# A nanobody against a HicB-like antitoxin domain

A glutamate projects from the helix at the center of this site, with a leucine one turn along and a short strand and loops alongside. The target was a HicB-like antitoxin domain-containing protein from Rhodospirillales, and the binder was a nanobody. All structures and changes in binding were predicted by computation, and none was confirmed by measurement.

Target sequence: MAARYYPAILEKSSTGFGVHFPDLDGCTSAGETMEQAAANAEEALALHLSGMRKDGDRIPEPTPLDQVRADPDVTEAARILVRADLPAGRCAST

Starting nanobody: DVQLQASGGGSVQAGGSLRLSCVASQNIPDSWFMGWYRQVPGSQRERVALIRGSRTLYAGSVEGRFTISRDNAKNSIYLQMNNLKPEDSAVYYCRAFSLGDYWGQGTQVTVSS

Predicted structure:
């Protein structure tokens, strides 16, 4: 397993916090608190990447956190790095 | 509040099979995560399997032996456990989470050699 760290954006909402990953369309989570949303983001990332690998999709490289662009239409509460473990030997020599 | 009722645990010889069930007291949206976690006394709870929509994730130690499934008509998830090993012995908890976070009471699985 090789560790990668994906940036995630926490957004304040009326019901709590949402999370999305700039590099991974459709990878989202939520929580009542920032801490719960961050913990749930770890689960969301692991599940999303597992699905991508099973589908044969190319897994994007993480954007460095300091290069993630702000979206003026998003009320950003925080930025975090979320760890994912990826199989190191998954790719056969080709 | 959502209540989760886990069942199906028991004692079995190594190599055997068990099927765990978890019934929710109300509908759980497809956007929520549902899964199975297990705990051995003195250790932290570990993720065994997770499902959201059509996607699943398994712990490496159970991949190929365990299968999580979801039946929305019955508000239930299941864990089919095949080729059980003594190291699979634990209390198994079901969980549903997103904006809320709900846990079942657990069901004991004991695998003897």
């Amino acid at each position: 397993m090789a560790a990668r760290y994906y940036p995630a954006i926490l957004e304040k909402s009326s019901t709590g916090f949402g999370v999305h990953f700039p590099d991974l369309d459709g990878c989202t989570s939520a929580g009542e608190t920032m801490e719960q949303a961050a913990a749930n983001a770890e689960e969301a990332l692991a599940l999303h990447l597992s699905g991508m690998r099973k589908d044969g999709d190319r897994i994007p490289e993480p954007t460095p956190l300091d290069q993630v662009r702000a979206d003026p239409d998003v009320t950003e509460a925080a930025r975090i790095l979320v760890r994912a473990d990826l199989p190191a030997g998954r790719c056969a020599s080709t | 509040d959502v209540q989760l009722q886990a069942s199906g645990g028991g004692s079995v010889q190594a190599g055997g099979s068990l099927r765990l069930s978890c019934v929710a007291s109300q509908n759980i949206p497809d956007s929520w995560f549902m899964g199975w976690y297990r705990q051995v006394p003195g250790s932290q709870r570990e993720r065994v399997a997770l499902i959201r929509g059509s996607r699943t994730l398994y712990a490496g130690s159970v991949e190929g032996r365990f299968t999580i499934s979801r039946d929305n008509a019955k508000n239930s998830i299941y864990l089919q456990m095949n080729n059980l090993k003594p190291e699979d012995s634990a209390v198994y908890y079901c969980r549903a989470f997103s904006l809320g976070d709900y846990w079942g009471q657990g069901t004991q699985v004991t695998v003897s050699s």

Numbering is sequential along each chain and follows no antibody scheme. Each variant was built on and compared with the template, the best design up to that point.

## CDR2 and CDR3 along the helix

Together, L57E and S98L sharply reduced predicted binding. In CDR2, Leu57 had rested against the target's Ala46, Leu47 and Ser50, and glutamate lost Ala46. In CDR3, Leu98 kept serine's backbone hydrogen bond to target Asn40 and also reached Ser29 and Ala30. A charge on a largely nonpolar patch was a plausible cost, but the substitutions were not separated.

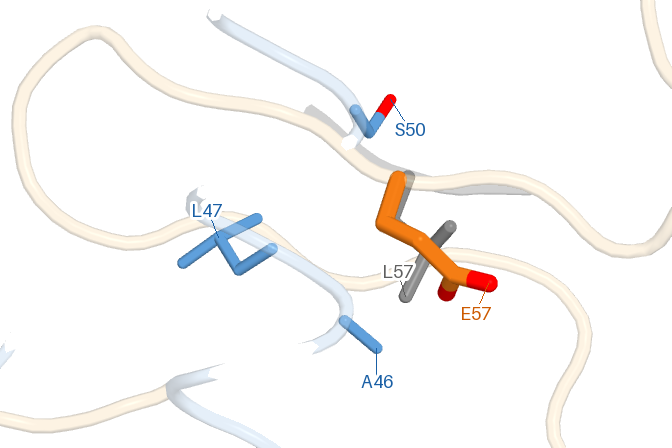
L57E beside target Ala46, Leu47 and Ser50, with the old side chain gray, the new one orange and the target blue. The close-ups each come from a single predicted structure, whose polar contacts are dashed; only those that persist from model to model count as bonds in the text.

In the L57I variant, modelled recognition of the target was poorer than in the template. Isoleucine touched the same target residues as leucine, and the binder's Phe33 gained contact with target Glu43. These contacts did not explain the loss, though branching nearer the backbone may have fitted less well.

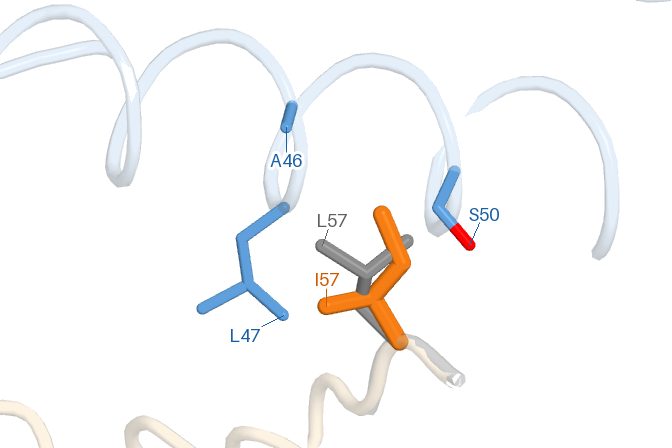
L57I with target Ala46, Leu47 and Ser50.

The computed effect of L50I with D101N was strongly unfavorable. In the template, Leu50 of CDR2 lay against target Glu43, and Asp101 of CDR3 grazed target Gln36. The variant could not be placed reliably on the target, and neither substitution could be singled out as the cause.

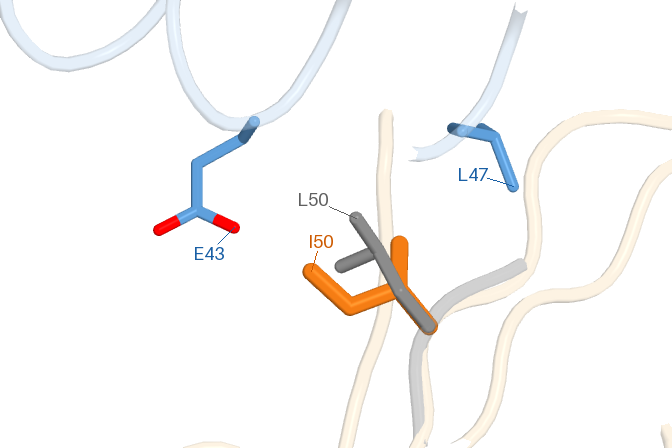
L50I, overlaid on the template's pose, near target Glu43 and Leu47.

When introduced into this binder, S98T impaired predicted binding. Threonine preserved the backbone hydrogen bond to target Asn40, so the contacts offered no explanation. Its extra methyl group may have constrained the loop.

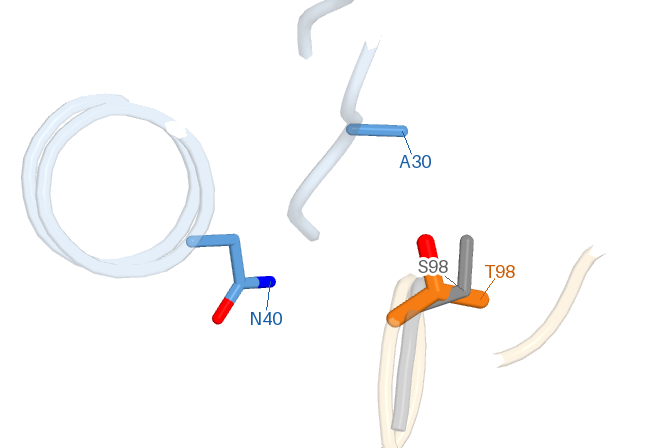
S98T near target Ala30 and Asn40.

The pair R55Q and S98A lowered expected affinity. Arg55 of CDR2 had lain across target Leu47 and Gly51, hydrogen-bonded to the side chain and backbone of His48, and formed a salt bridge with Asp55. The shorter, neutral glutamine retained only Leu47, while Ala98 kept the backbone bond to target Asn40. The lost arginine contacts were the likelier cause, although neither change was tried alone.

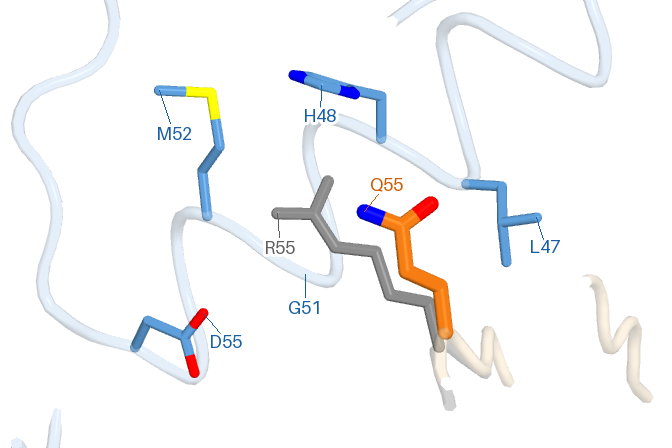
R55Q with target Leu47, His48, Gly51, Met52 and Asp55.

In the I51T variant, modelled recognition was improved over the template. This CDR2 position only brushed target Leu47, before and after. Elsewhere, the binder's framework Tyr37 gained a hydrogen bond to target Glu43, and Arg95 of CDR3 gained a salt bridge to the same glutamate. The smaller residue probably acted indirectly, letting the binder settle around that carboxylate. This variant became the template.

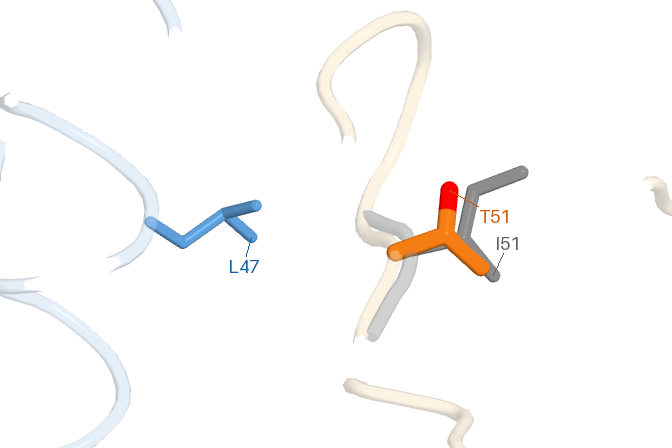
I51T near target Leu47.

The predicted effect of T56Q in CDR2 was essentially null. Glutamine kept the backbone hydrogen bonds to target Ser50 and Lys54 but lost threonine's side-chain bond to Lys54, suggesting that the main chain did most of the work here. The template retained Thr56.

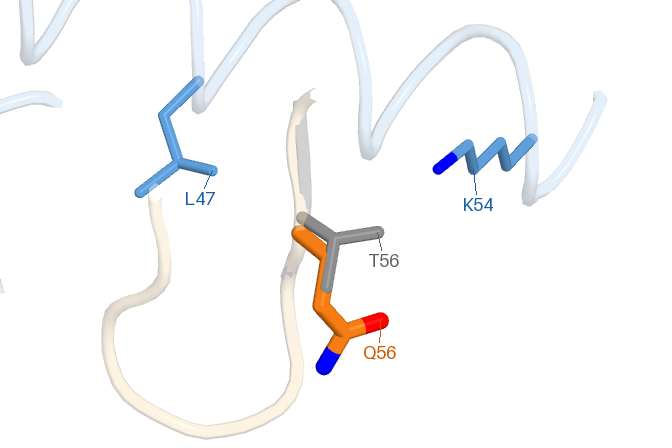
T56Q with target Leu47 and Lys54.

## CDR3 and CDR1 around the target's Glu43

When introduced into the template, R95H severely impaired computed binding. Arg95 had formed a salt bridge with target Glu43, and the histidine variant had no dependable binding pose. Histidine is shorter and mostly uncharged at neutral pH, so it probably could not replace that pairing.

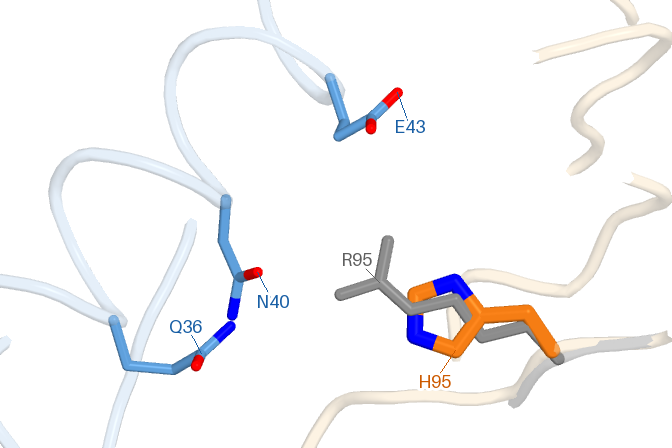
R95H, overlaid on the template's pose, with target Gln36, Asn40 and Glu43.

D101W greatly reduced predicted binding. Aspartate had made only glancing contact with target Gln36, yet with tryptophan the complex could not be modelled with confidence. The added bulk, the missing charge or both may have disturbed CDR3.

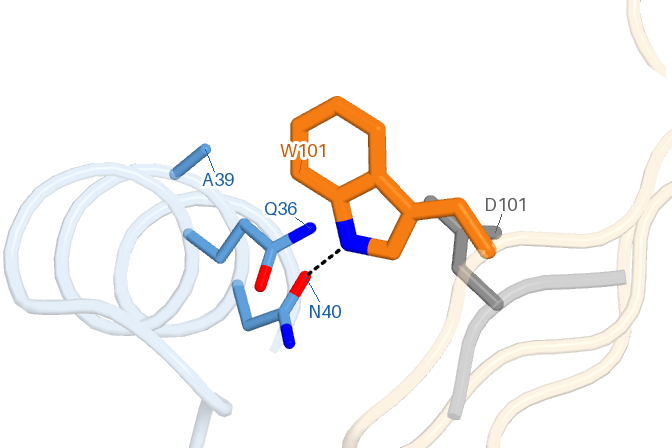
D101W near target Gln36, Ala39 and Asn40.

With D101S, modelled recognition was poorer than in the template. Serine made no persistent target contact. The binder's Leu50 and Arg55 gained contact with target Leu47 and His48, respectively, but the salt bridges from Arg55 to target Asp55 and from Arg95 to target Glu43 disappeared. Every variant that replaced Asp101 removed its charge and fared worse, so it may have helped organize the binder's own surface.

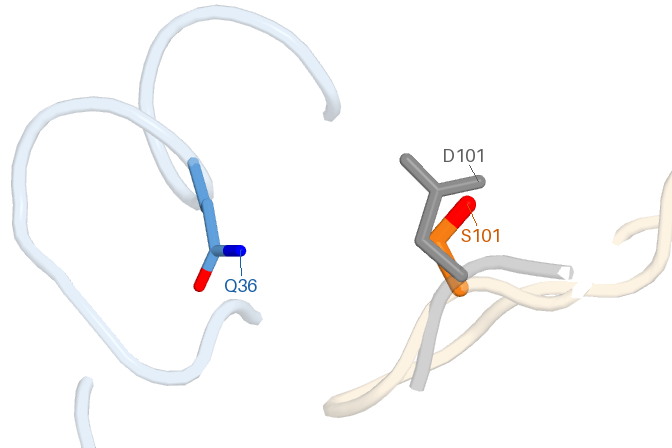
D101S near target Gln36.

The computed effect of F33W in CDR1 was highly unfavorable. Phenylalanine had sat against target Ala44 and Leu47, whereas the tryptophan variant yielded no trustworthy pose. The larger ring probably exceeded the space beside the helix.

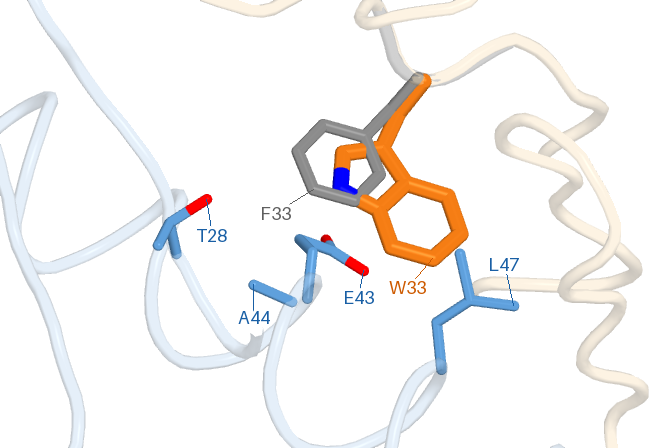
F33W, overlaid on the template's pose, with target Thr28, Glu43, Ala44 and Leu47.

F97V in CDR3 badly impaired predicted binding. The phenyl ring had covered target Asn40 and Glu43, and with valine the binder's position became uncertain. A short, branched side chain presumably could not span that turn of helix.

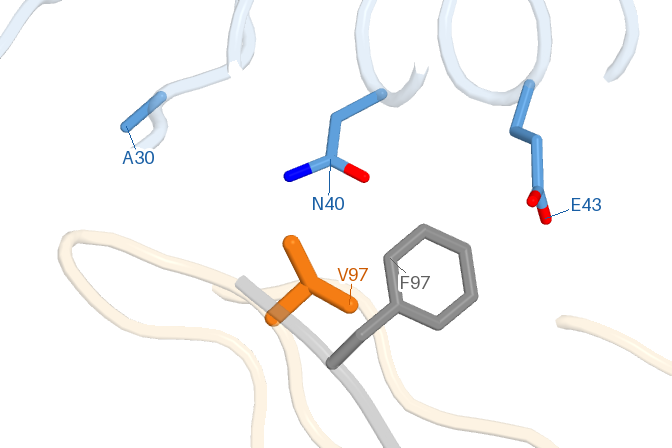
F97V with target Ala30, Asn40 and Glu43.

## The target's strand and neighboring loops

L99I in CDR3 boosted predicted binding. Leucine had contacted target Ala30 and Gly31. Isoleucine kept both, reached Thr15 and Glu32, and formed a backbone-to-backbone hydrogen bond with Glu32. The binder's Leu50 also gained contact with target Leu47. Beta-branched residues favor extended backbones, which may have aligned CDR3 with the end of the strand. The substitution joined I51T in the template.

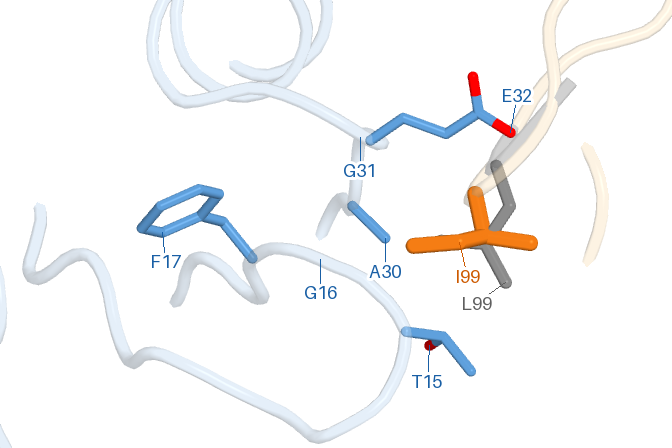
L99I with target Thr15, Gly16, Phe17, Ala30, Gly31 and Glu32.

In the R52P variant, modelled recognition was far poorer than in the template. Arg52 of CDR2 had hydrogen-bonded to both the side chain and backbone of target Thr28, and no credible pose emerged with proline. Proline cannot donate those bonds and may also have distorted the loop.

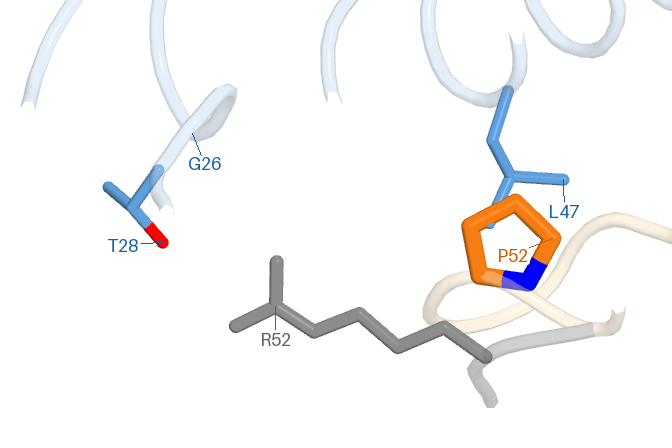
R52P, overlaid on the template's pose, with target Gly26, Thr28 and Leu47.

The computed effect of F33V was markedly unfavorable. In this template Phe33 touched target Ser29, Ala44 and Leu47, but valine reached only Leu47. The binder's Arg55 gained a salt bridge to target Asp57 while losing contact with Leu47. Its Ser98 lost the bond to target Asn40, and its Ile99 left target Gly31. Underfilling the space between strand and helix appeared to unsettle the wider interface.

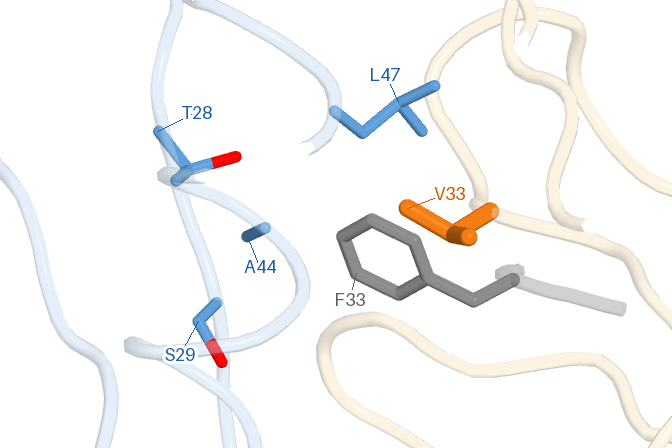
F33V with target Thr28, Ser29, Ala44 and Leu47.

F33W, tried again in the template carrying Ile99, severely impaired predicted binding. Phenylalanine's contacts with target Ser29, Ala44 and Leu47 gave way to an unresolved pose. Since both larger and smaller residues fared much worse, the space seemed closely matched to a phenyl ring.

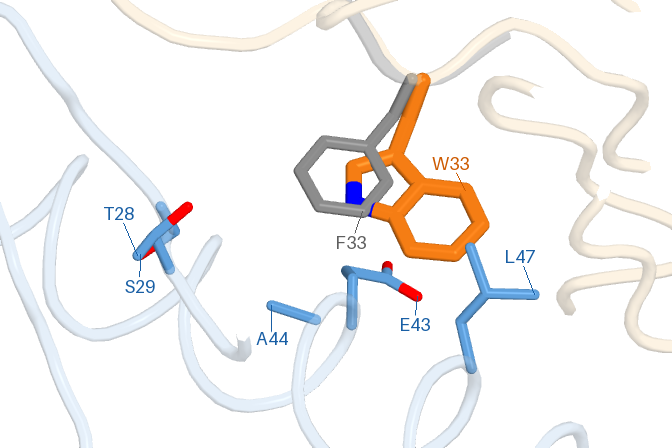
F33W, overlaid on the template's pose, with target Thr28, Ser29, Glu43, Ala44 and Leu47.

Together, S98D and G100Y in CDR3 raised expected affinity. Asp98 preserved the backbone hydrogen bond to target Asn40. Gly100 had made no lasting target contact, whereas tyrosine lay against target Glu32. The added ring surface could explain the gain, but neither substitution was isolated. Both were carried forward.

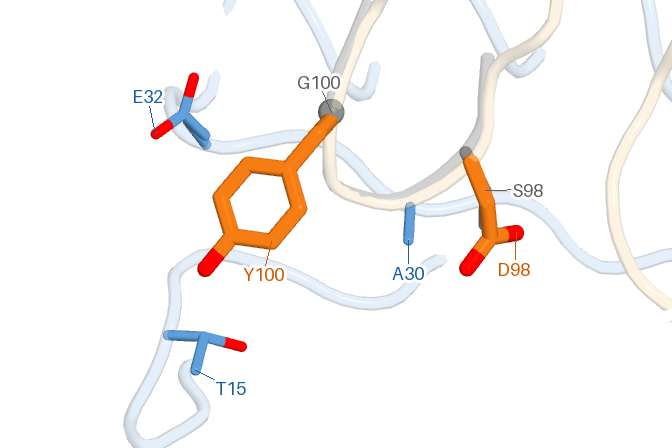
S98D and G100Y with target Thr15, Ala30 and Glu32.

## The assembled interface

The best design combined I51T, S98D, L99I and G100Y. Its predicted binding was far better than that of the starting nanobody, and its interface was modelled with confidence.

Final nanobody: DVQLQASGGGSVQAGGSLRLSCVASQNIPDSWFMGWYRQVPGSQRERVALTRGSRTLYAGSVEGRFTISRDNAKNSIYLQMNNLKPEDSAVYYCRAFDIYDYWGQGTQVTVSS

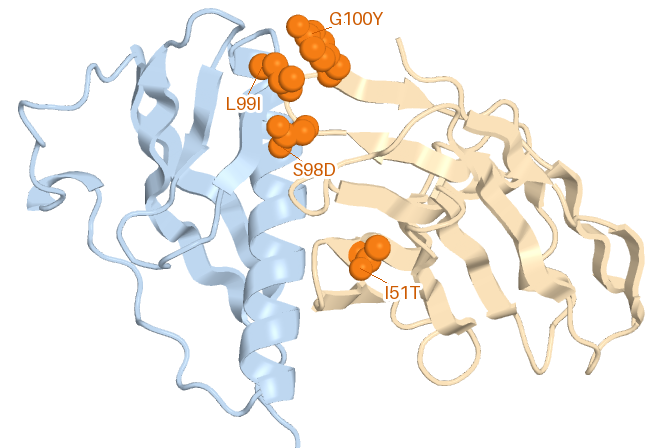
The final complex, with the target pale blue, the binder pale orange and the side chains that differ from the start as orange spheres.

## What the target asks of a binder

The predictions favored surrounding target Glu43 with positive charge and hydrogen-bond donors, supplied by the binder's Arg47, Arg95 and Tyr37, with Leu50 and Phe97 lying against it. Of these, Arg95 and Phe97 were tested singly, and neither tolerated its shorter replacement. The nonpolar surface around target Leu47 suited phenylalanine at binder position 33 and leucine at 57. Long arginines at binder positions 52 and 55 reached outward, the former to target Thr28 and the latter to His48 and Asp55.

Toward the target's Ala30 to Glu32, the models preferred isoleucine at binder position 99, followed by the pairing of Asp98 with Tyr100. Binder positions 56 and 98 bonded mainly through their backbones, though the side chain still mattered at 98, where threonine was disfavored. Thr51 and Asp101 were favored despite having almost no target contact.

The predictions argued against tryptophan or valine at binder position 33, proline at 52, and removal of the charge at 95 or 101. Even exchanging leucine for isoleucine was not neutral: it helped modelled binding at position 99 and hurt it at 57.